# Mutations in a minibinder designed against a DUF1492 domain-containing protein

Target, a DUF1492 domain-containing protein from a Clostridiales bacterium: MSRISEKKPTYNIKNELSQYRHIKYELQLLRSELRELETLREAAAALKGKEHPESDTADFDSRISKLEDSIKTRMDELISKYERIERYIESIDIPFIRSAMKHRFLYGKTWQQTAFALGEYDEQYARKRCERYMKLNGQL

Starting minibinder, 66 residues: MSKLEKLFELASQREKNKKKKIEQIKKDAENDEDSKEEAKEAIASITKRLKALSSLRESVQKRLSQ

Computed backbone of the complex, before any changes:
């Protein structure tokens, strides 16, 4: 391993769970990118049929393949993280906390909206219980 | 003909989707400083990849219009 010392951001389970909605949006974007790459591949093929600018067409094929591989790798990473987030929340054995975590992180509600969904007037109660749970169970 | 039209439509849809996803990431990060760093990294990753795709698209479009 040839790693030069570098500082990484501190891992925080709350940050990981907050990515759930980002994951869904990025997956939609990645699917759109794959469709655009398919169309670009067809357009580049049309260039071969009209003319033979060898450096251009070989460059297009290489760049398309490189982007396609990067996109598929990113999709795999996001799908794995998406599933880990769902498993973490579904495995919570305290029903109040499991429900609050679903509202906050899976449905994208604020803590106030989450408390109201659970019949709680005090948003601090739901938030603090979930934060304590995440502190004690801080790994996906 | 439909290839060029489809390419422009997909690029337009991609730009709309990019804006929407970046806005959502920023909105989700408003309440937590730790989420801001993850949001910055996600936005940088999306932006870098989409710059490469846009550059490729522009190169292909330029050659098709010649």
């Amino acid at each position: 391993m040839s790693r030069i010392s570098e500082k990484k951001p501190t891992y925080n389970i709350k940050n990981e769970l907050s990515q759930y909605r980002h994951i869904k949006y990025e997956l939609q974007l990645l699917r759109s990118e794959l469709r655009e790459l398919e169309t670009l591949r067809e357009a580049a093929a049309a260039l071969k049929g009209k003319e033979h600018p060898e450096s251009d067409t070989a460059d297009f094929d290489s760049r398309i393949s490189k982007l396609e591989d990067s996109i598929k790798t990113r999709m795999d990473e996001l799908i794995s993280k998406y599933e880990r987030i769902e498993r973490y929340i579904e495995s919570i054995d305290i029903p109040f906390i499991r429900s609050a975590m679903k509202h906050r992180f899976l449905y994208g509600k604020t803590w106030q909206q989450t408390a109201f969904a659970l019949g709680e007037y005090d948003e601090q109660y739901a938030r603090k219980r979930c934060e304590r749970y995440m502190k004690l169970n801080g790994q996906l | 003909m439909s290839k060029l039209e489809k390419l422009f439509e997909l690029a337009s849809q991609r730009e709309k989707n990019k804006k929407k996803k970046i806005e959502q990431i920023k909105k989700d990060a408003e309440n937590d400083e730790d989420s801001k760093e993850e949001a910055k990294e996600a936005i940088a990753s999306i932006t870098k990849r989409l710059k490469a795709l846009s550059s490729l698209r522009e190169s292909v479009q330029k050659r098709l219009s010649q």

The site lay mainly on the target's helices. The binder's first helix ran past target H22, Y25, L29, E36, T39 and L40. Its second helix met the target's acidic E26, E33 and E36 and a nonpolar stretch including L37, L40, L47, F60 and L67.

All structures and binding changes described here were predicted by computation, not observed experimentally. Mutations refer to the binder, and each variant was compared with the template, the best design up to that point.

## 1. L53N and R57K

This variant scored below the template. In the second helix, binder L53 had nestled against target E33, E36, L37 and L67, which the smaller, polar asparagine only grazed. Binder K57 still reached target L40 but lacked the arginine's salt bridge to E36. Either loss could have contributed.

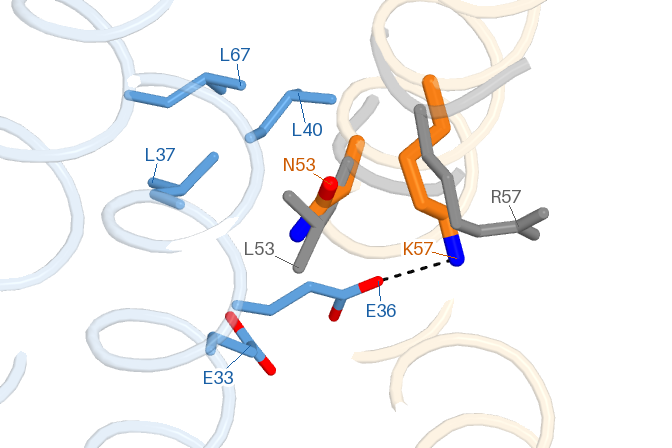
L53N and R57K near target E33, E36, L37, L40 and L67, with old side chains gray, new ones orange and target residues blue. In every panel, a dashed line is a polar contact in that particular model; some don't hold up in repeat predictions, and the text doesn't count them.

## 2. L10V and A52L

The pair scored level with the template and was not kept. Shortening binder L10, in the first helix, removed its contact with target E36, although binder K18 gained a salt bridge to that residue. Leucine at binder position 52 touched target L67, as alanine had, so the added bulk found no new partner.

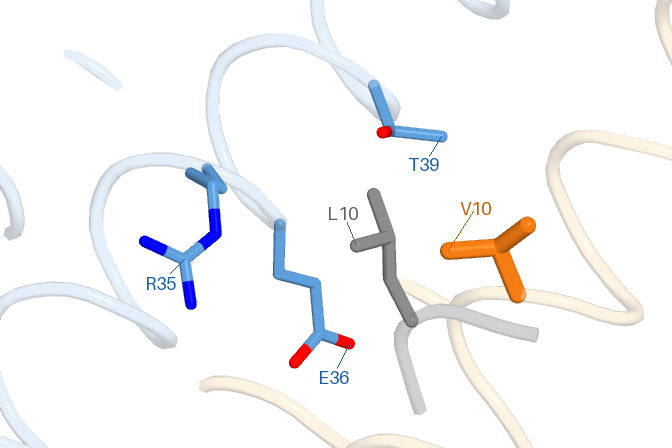
L10V near target R35, E36 and T39.

## 3. L7T and R63M

The score was essentially unchanged, and the template stayed. Binder L7 had rested on target T39 and L40; threonine instead met E36 and T39, hydrogen-bonding to the latter. Near the binder's C-terminus, M63 gave up the salt bridge to target D56 but kept packing against L47, D56 and F60 and added H52. New contacts may have offset those lost.

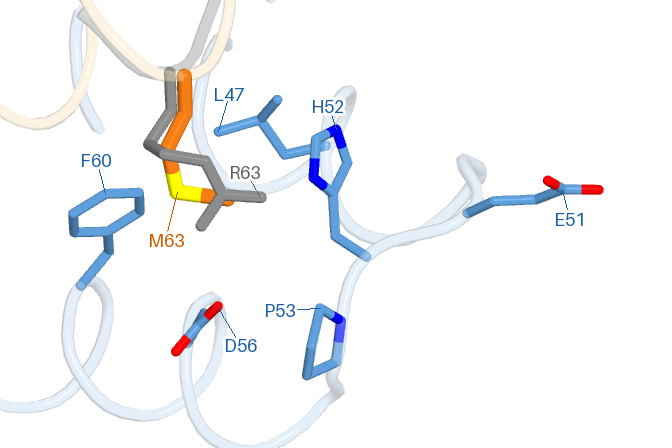
R63M near target L47, H52, D56 and F60.

## 4. V60A and R63K

These mutations also scored on a par with the template and were set aside. Binder V60 had contacted target L40, A43 and F60, whereas alanine reached only F60. Binder K63 preserved the L47 contact and D56 salt bridge, lost F60, and formed a backbone hydrogen bond with target H52.

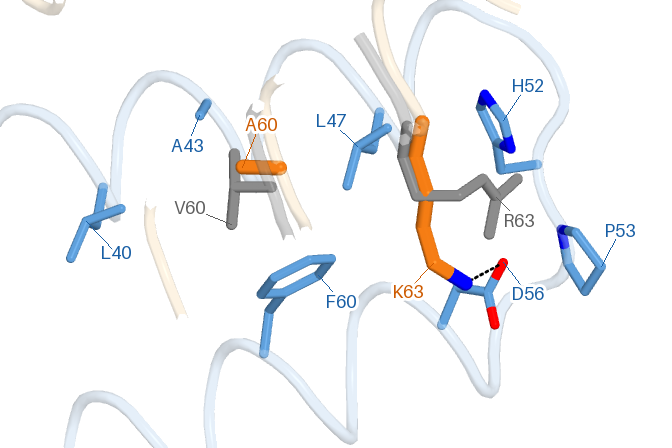
V60A and R63K near target L40, A43, L47, H52, D56 and F60.

## 5. I25H

I25H scored below the template. The binder's isoleucine, late in the first helix, had leaned on target H22, while histidine made no lasting contact. An aliphatic side chain probably suited the target's ring better than a more polar one did.

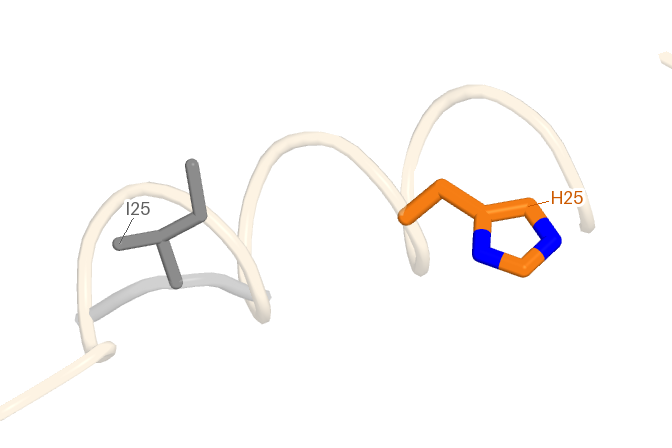
I25H, with the old binder overlaid on the new pose and no target residue close enough to draw.

## 6. K21F

K21F scored above the template and replaced it. The binder's lysine had lain along target Y25, E26 and L29 and hydrogen-bonded to Q28. Phenylalanine gave up that bond, kept the other three contacts and added H22. A flat, nonpolar ring plausibly fitted this partly aromatic patch better than a flexible, charged chain. Elsewhere, binder E38 gained a salt bridge to target K81.

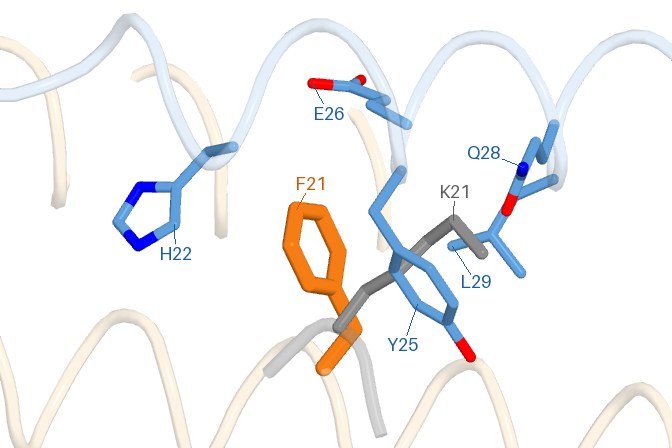
K21F near target H22, Y25, E26, Q28 and L29.

## 7. L7Q

L7Q scored about even with the new template and was not adopted. Glutamine retained the leucine's contact with target T39 but not L40, which binder F8 now touched instead. As with threonine, a neutral polar side chain appeared tolerable here.

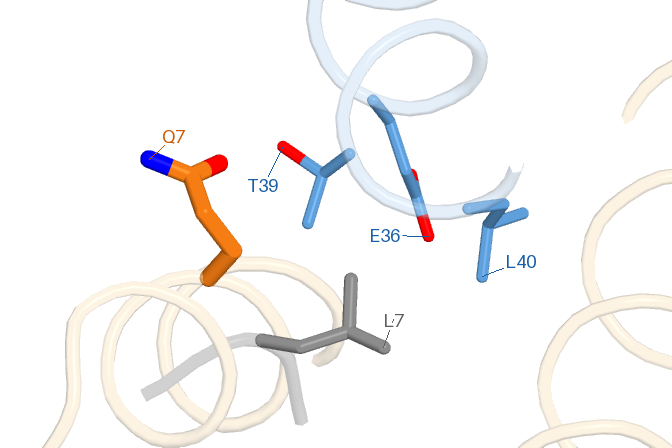
L7Q near target E36, T39 and L40.

## 8. R49Q and L64G

This variant scored far below the template. Binder R49, midway along the second helix, had formed salt bridges with target E26 and E33 and packed against L30 and E33. Neutral glutamine only brushed that area. Glycine at binder position 64 all but abandoned target L47, and it also tends to destabilize helices. Both mutations removed interactions, so their shares of the drop could not be separated.

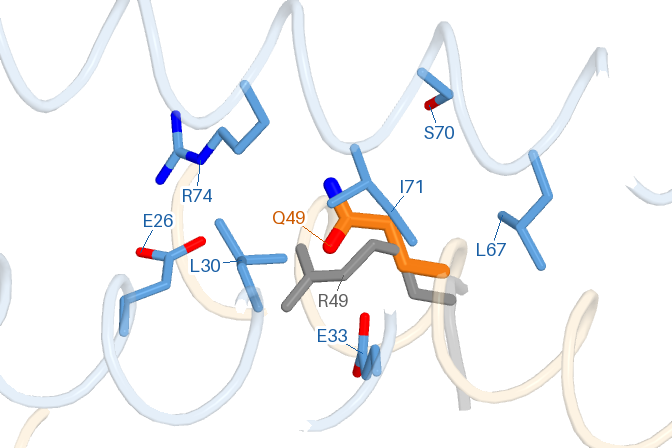
R49Q near target E26, L30, E33 and R74.

## 9. E38D and A39I

Together these scored below the template. Early in the second helix, binder E38 had touched target Q19 and paired with K81, while lying near the like-charged E16. The shorter aspartate lost the salt bridge, kept Q19 and hydrogen-bonded to N15. Binder A39 had made no stable contact, and isoleucine scarcely reached Q19. The lost charge pair was one possible cause.

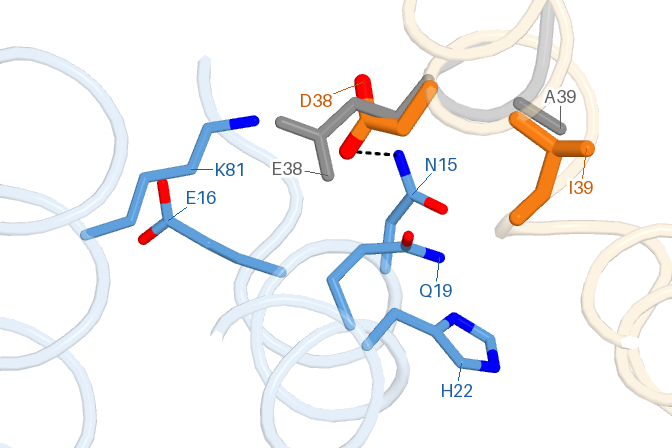
E38D and A39I near target N15, E16, Q19 and K81.

## 10. F21R and R57K

The combination scored below the template. Binder R21 contacted target Y25, Q28 and L29 and restored the Q28 hydrogen bond, but lost the phenylalanine's contacts with H22 and E26. Binder K57 this time kept both the E36 salt bridge and the L40 contact. In light of variant 6, removal of the ring was the likelier cause, although binder K3 and R14 also lost salt bridges.

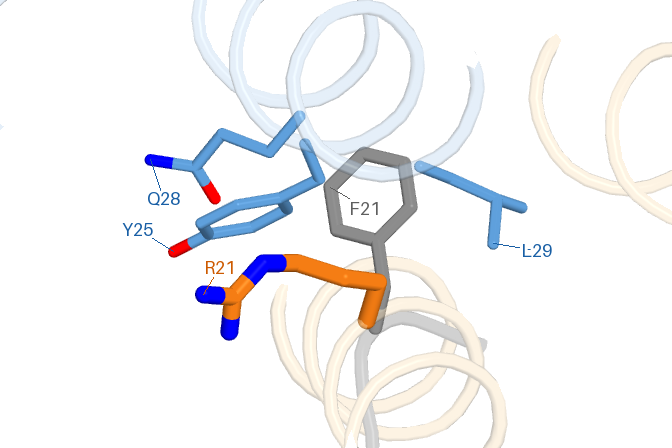
F21R near target Y25, Q28 and L29, with the old binder overlaid on the new pose.

## 11. D34E

D34E scored much the same as the template, which was retained. At the start of the second helix, binder D34 had only skimmed target Y11 and N15. The longer glutamate hydrogen-bonded to target N12, but this peripheral, probably solvent-exposed bond brought no evident benefit.

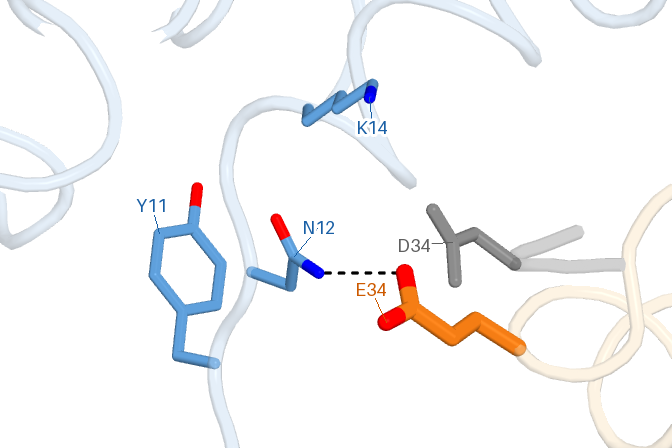
D34E near target Y11, N12 and K14.

## 12. L53M and R63Y

This pair scored neither above nor below the template and was not carried forward. Binder M53 matched the leucine's contacts with target E33, E36, L37 and L67, consistent with its similar size and nonpolar character. Binder Y63 exchanged the D56 salt bridge for packing across target L47, H52, D56 and F60, again suggesting that the charge was dispensable.

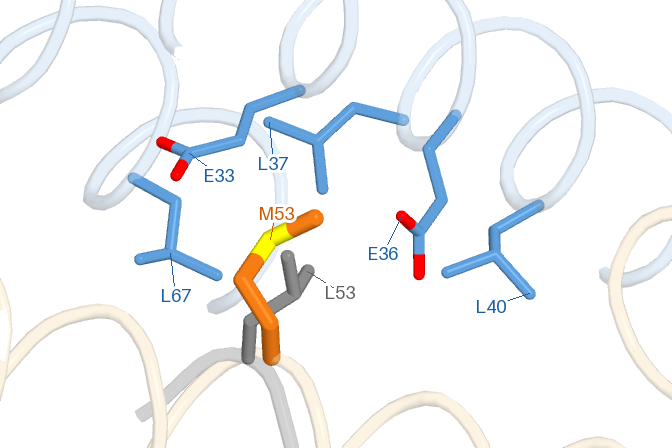
L53M near target E33, E36, L37, L40 and L67.

## 13. L53K

L53K scored far below the template. Lysine touched the same target residues as leucine and even added salt bridges to E33 and E36. It also brought a charge up against target L37 and L67, and the cost of stripping water from that charge probably outweighed the new pairs. Binder K18 meanwhile lost its own salt bridge to E33, and K3 its bridge to E42.

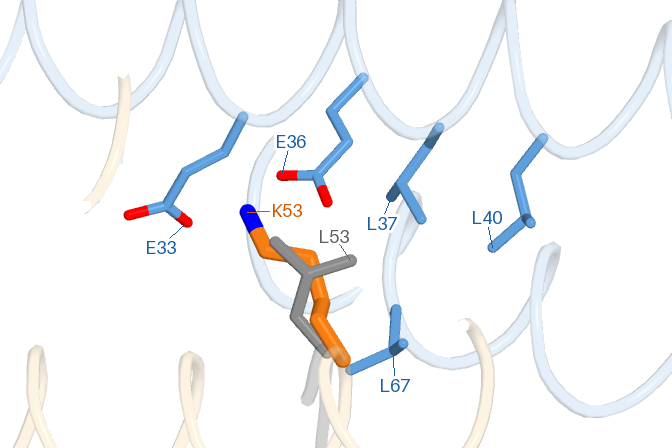
L53K near target E33, E36, L37, L40 and L67.

## 14. A11G and I25L

This variant scored above the template and took its place. Binder position 11 made only glancing contact with target E36 before and after, and L25 packed against target H22 just as isoleucine had. Nearer the N-terminus, binder K3 traded its salt bridge for packing on target E42 and A43, and K6 met T39. The first helix may have settled differently, but the contacts at the mutated positions did not explain the gain, and neither mutation was tested alone.

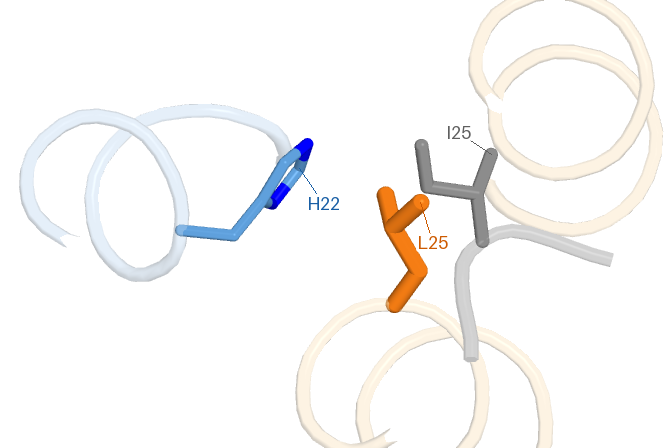
I25L beside target H22.

## 15. L7K and S35N

These mutations scored below the template. Binder K7 kept target T39, lost L40 and formed a salt bridge with E42, while the recently gained contacts of binder K3 and K6 disappeared. Binder S35 had hardly touched target S18; asparagine made a backbone hydrogen bond with N15.

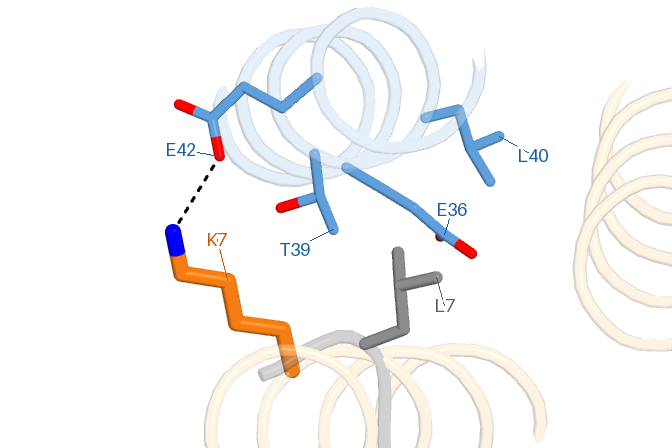
L7K, from the variant with S35N, near target E36, T39, L40 and E42.

## 16. L7K

Alone, L7K likewise scored below the template, so S35N was not needed for the decline. Lysine again exchanged target L40 for a salt bridge to E42, and binder K3 and K6 again lost their packing. Threonine and glutamine had surrendered L40 without penalty in earlier templates. The charge may therefore have been responsible, by shifting the first helix; in both lysine variants, binder R14 came close to the like-charged target R35.

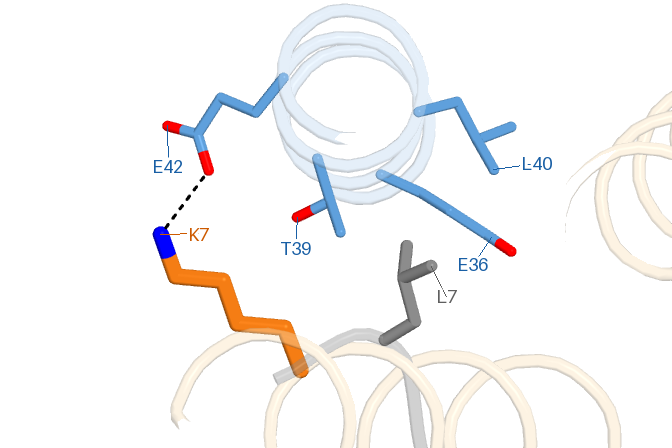
L7K alone near target E36, T39, L40 and E42.

## The final design and the target's preferences

The best design was variant 14, carrying A11G, K21F and I25L. It scored far above the starting design, with a confidently predicted interface.

Final sequence: MSKLEKLFELGSQREKNKKKFIEQLKKDAENDEDSKEEAKEAIASITKRLKALSSLRESVQKRLSQ

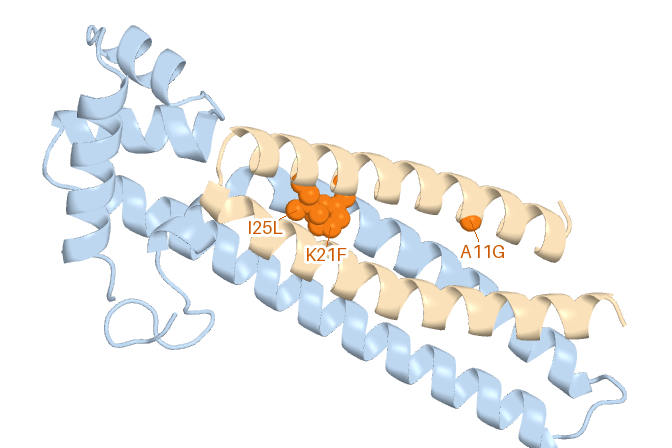
The final complex, with the target pale blue, the binder pale orange and side chains that differ from the start shown as orange spheres.

The predictions favored an aromatic ring at binder position 21, against target H22, Y25 and E26, and an aliphatic residue at position 25 beside H22. On the second helix, they favored leucine or methionine at position 53, facing target L37 and L67. Binder L56, never varied, and L64 extended the nonpolar contact toward target F60 and L47. Binder arginines 14, 49 and 57 paired with target E33 or E36, although their individual contributions were not isolated.

Binder position 63 accepted several long or bulky side chains in paired mutations, and position 7 accepted neutral polar ones. The predictions disfavored lysine at positions 7 and 53, despite its new salt bridges, and histidine at position 25. They also went against the pairs L53N with R57K, E38D with A39I, F21R with R57K and, strongly, R49Q with L64G. Overall, they favored nonpolar side chains on this target's nonpolar and aromatic patches, with charged residues alongside.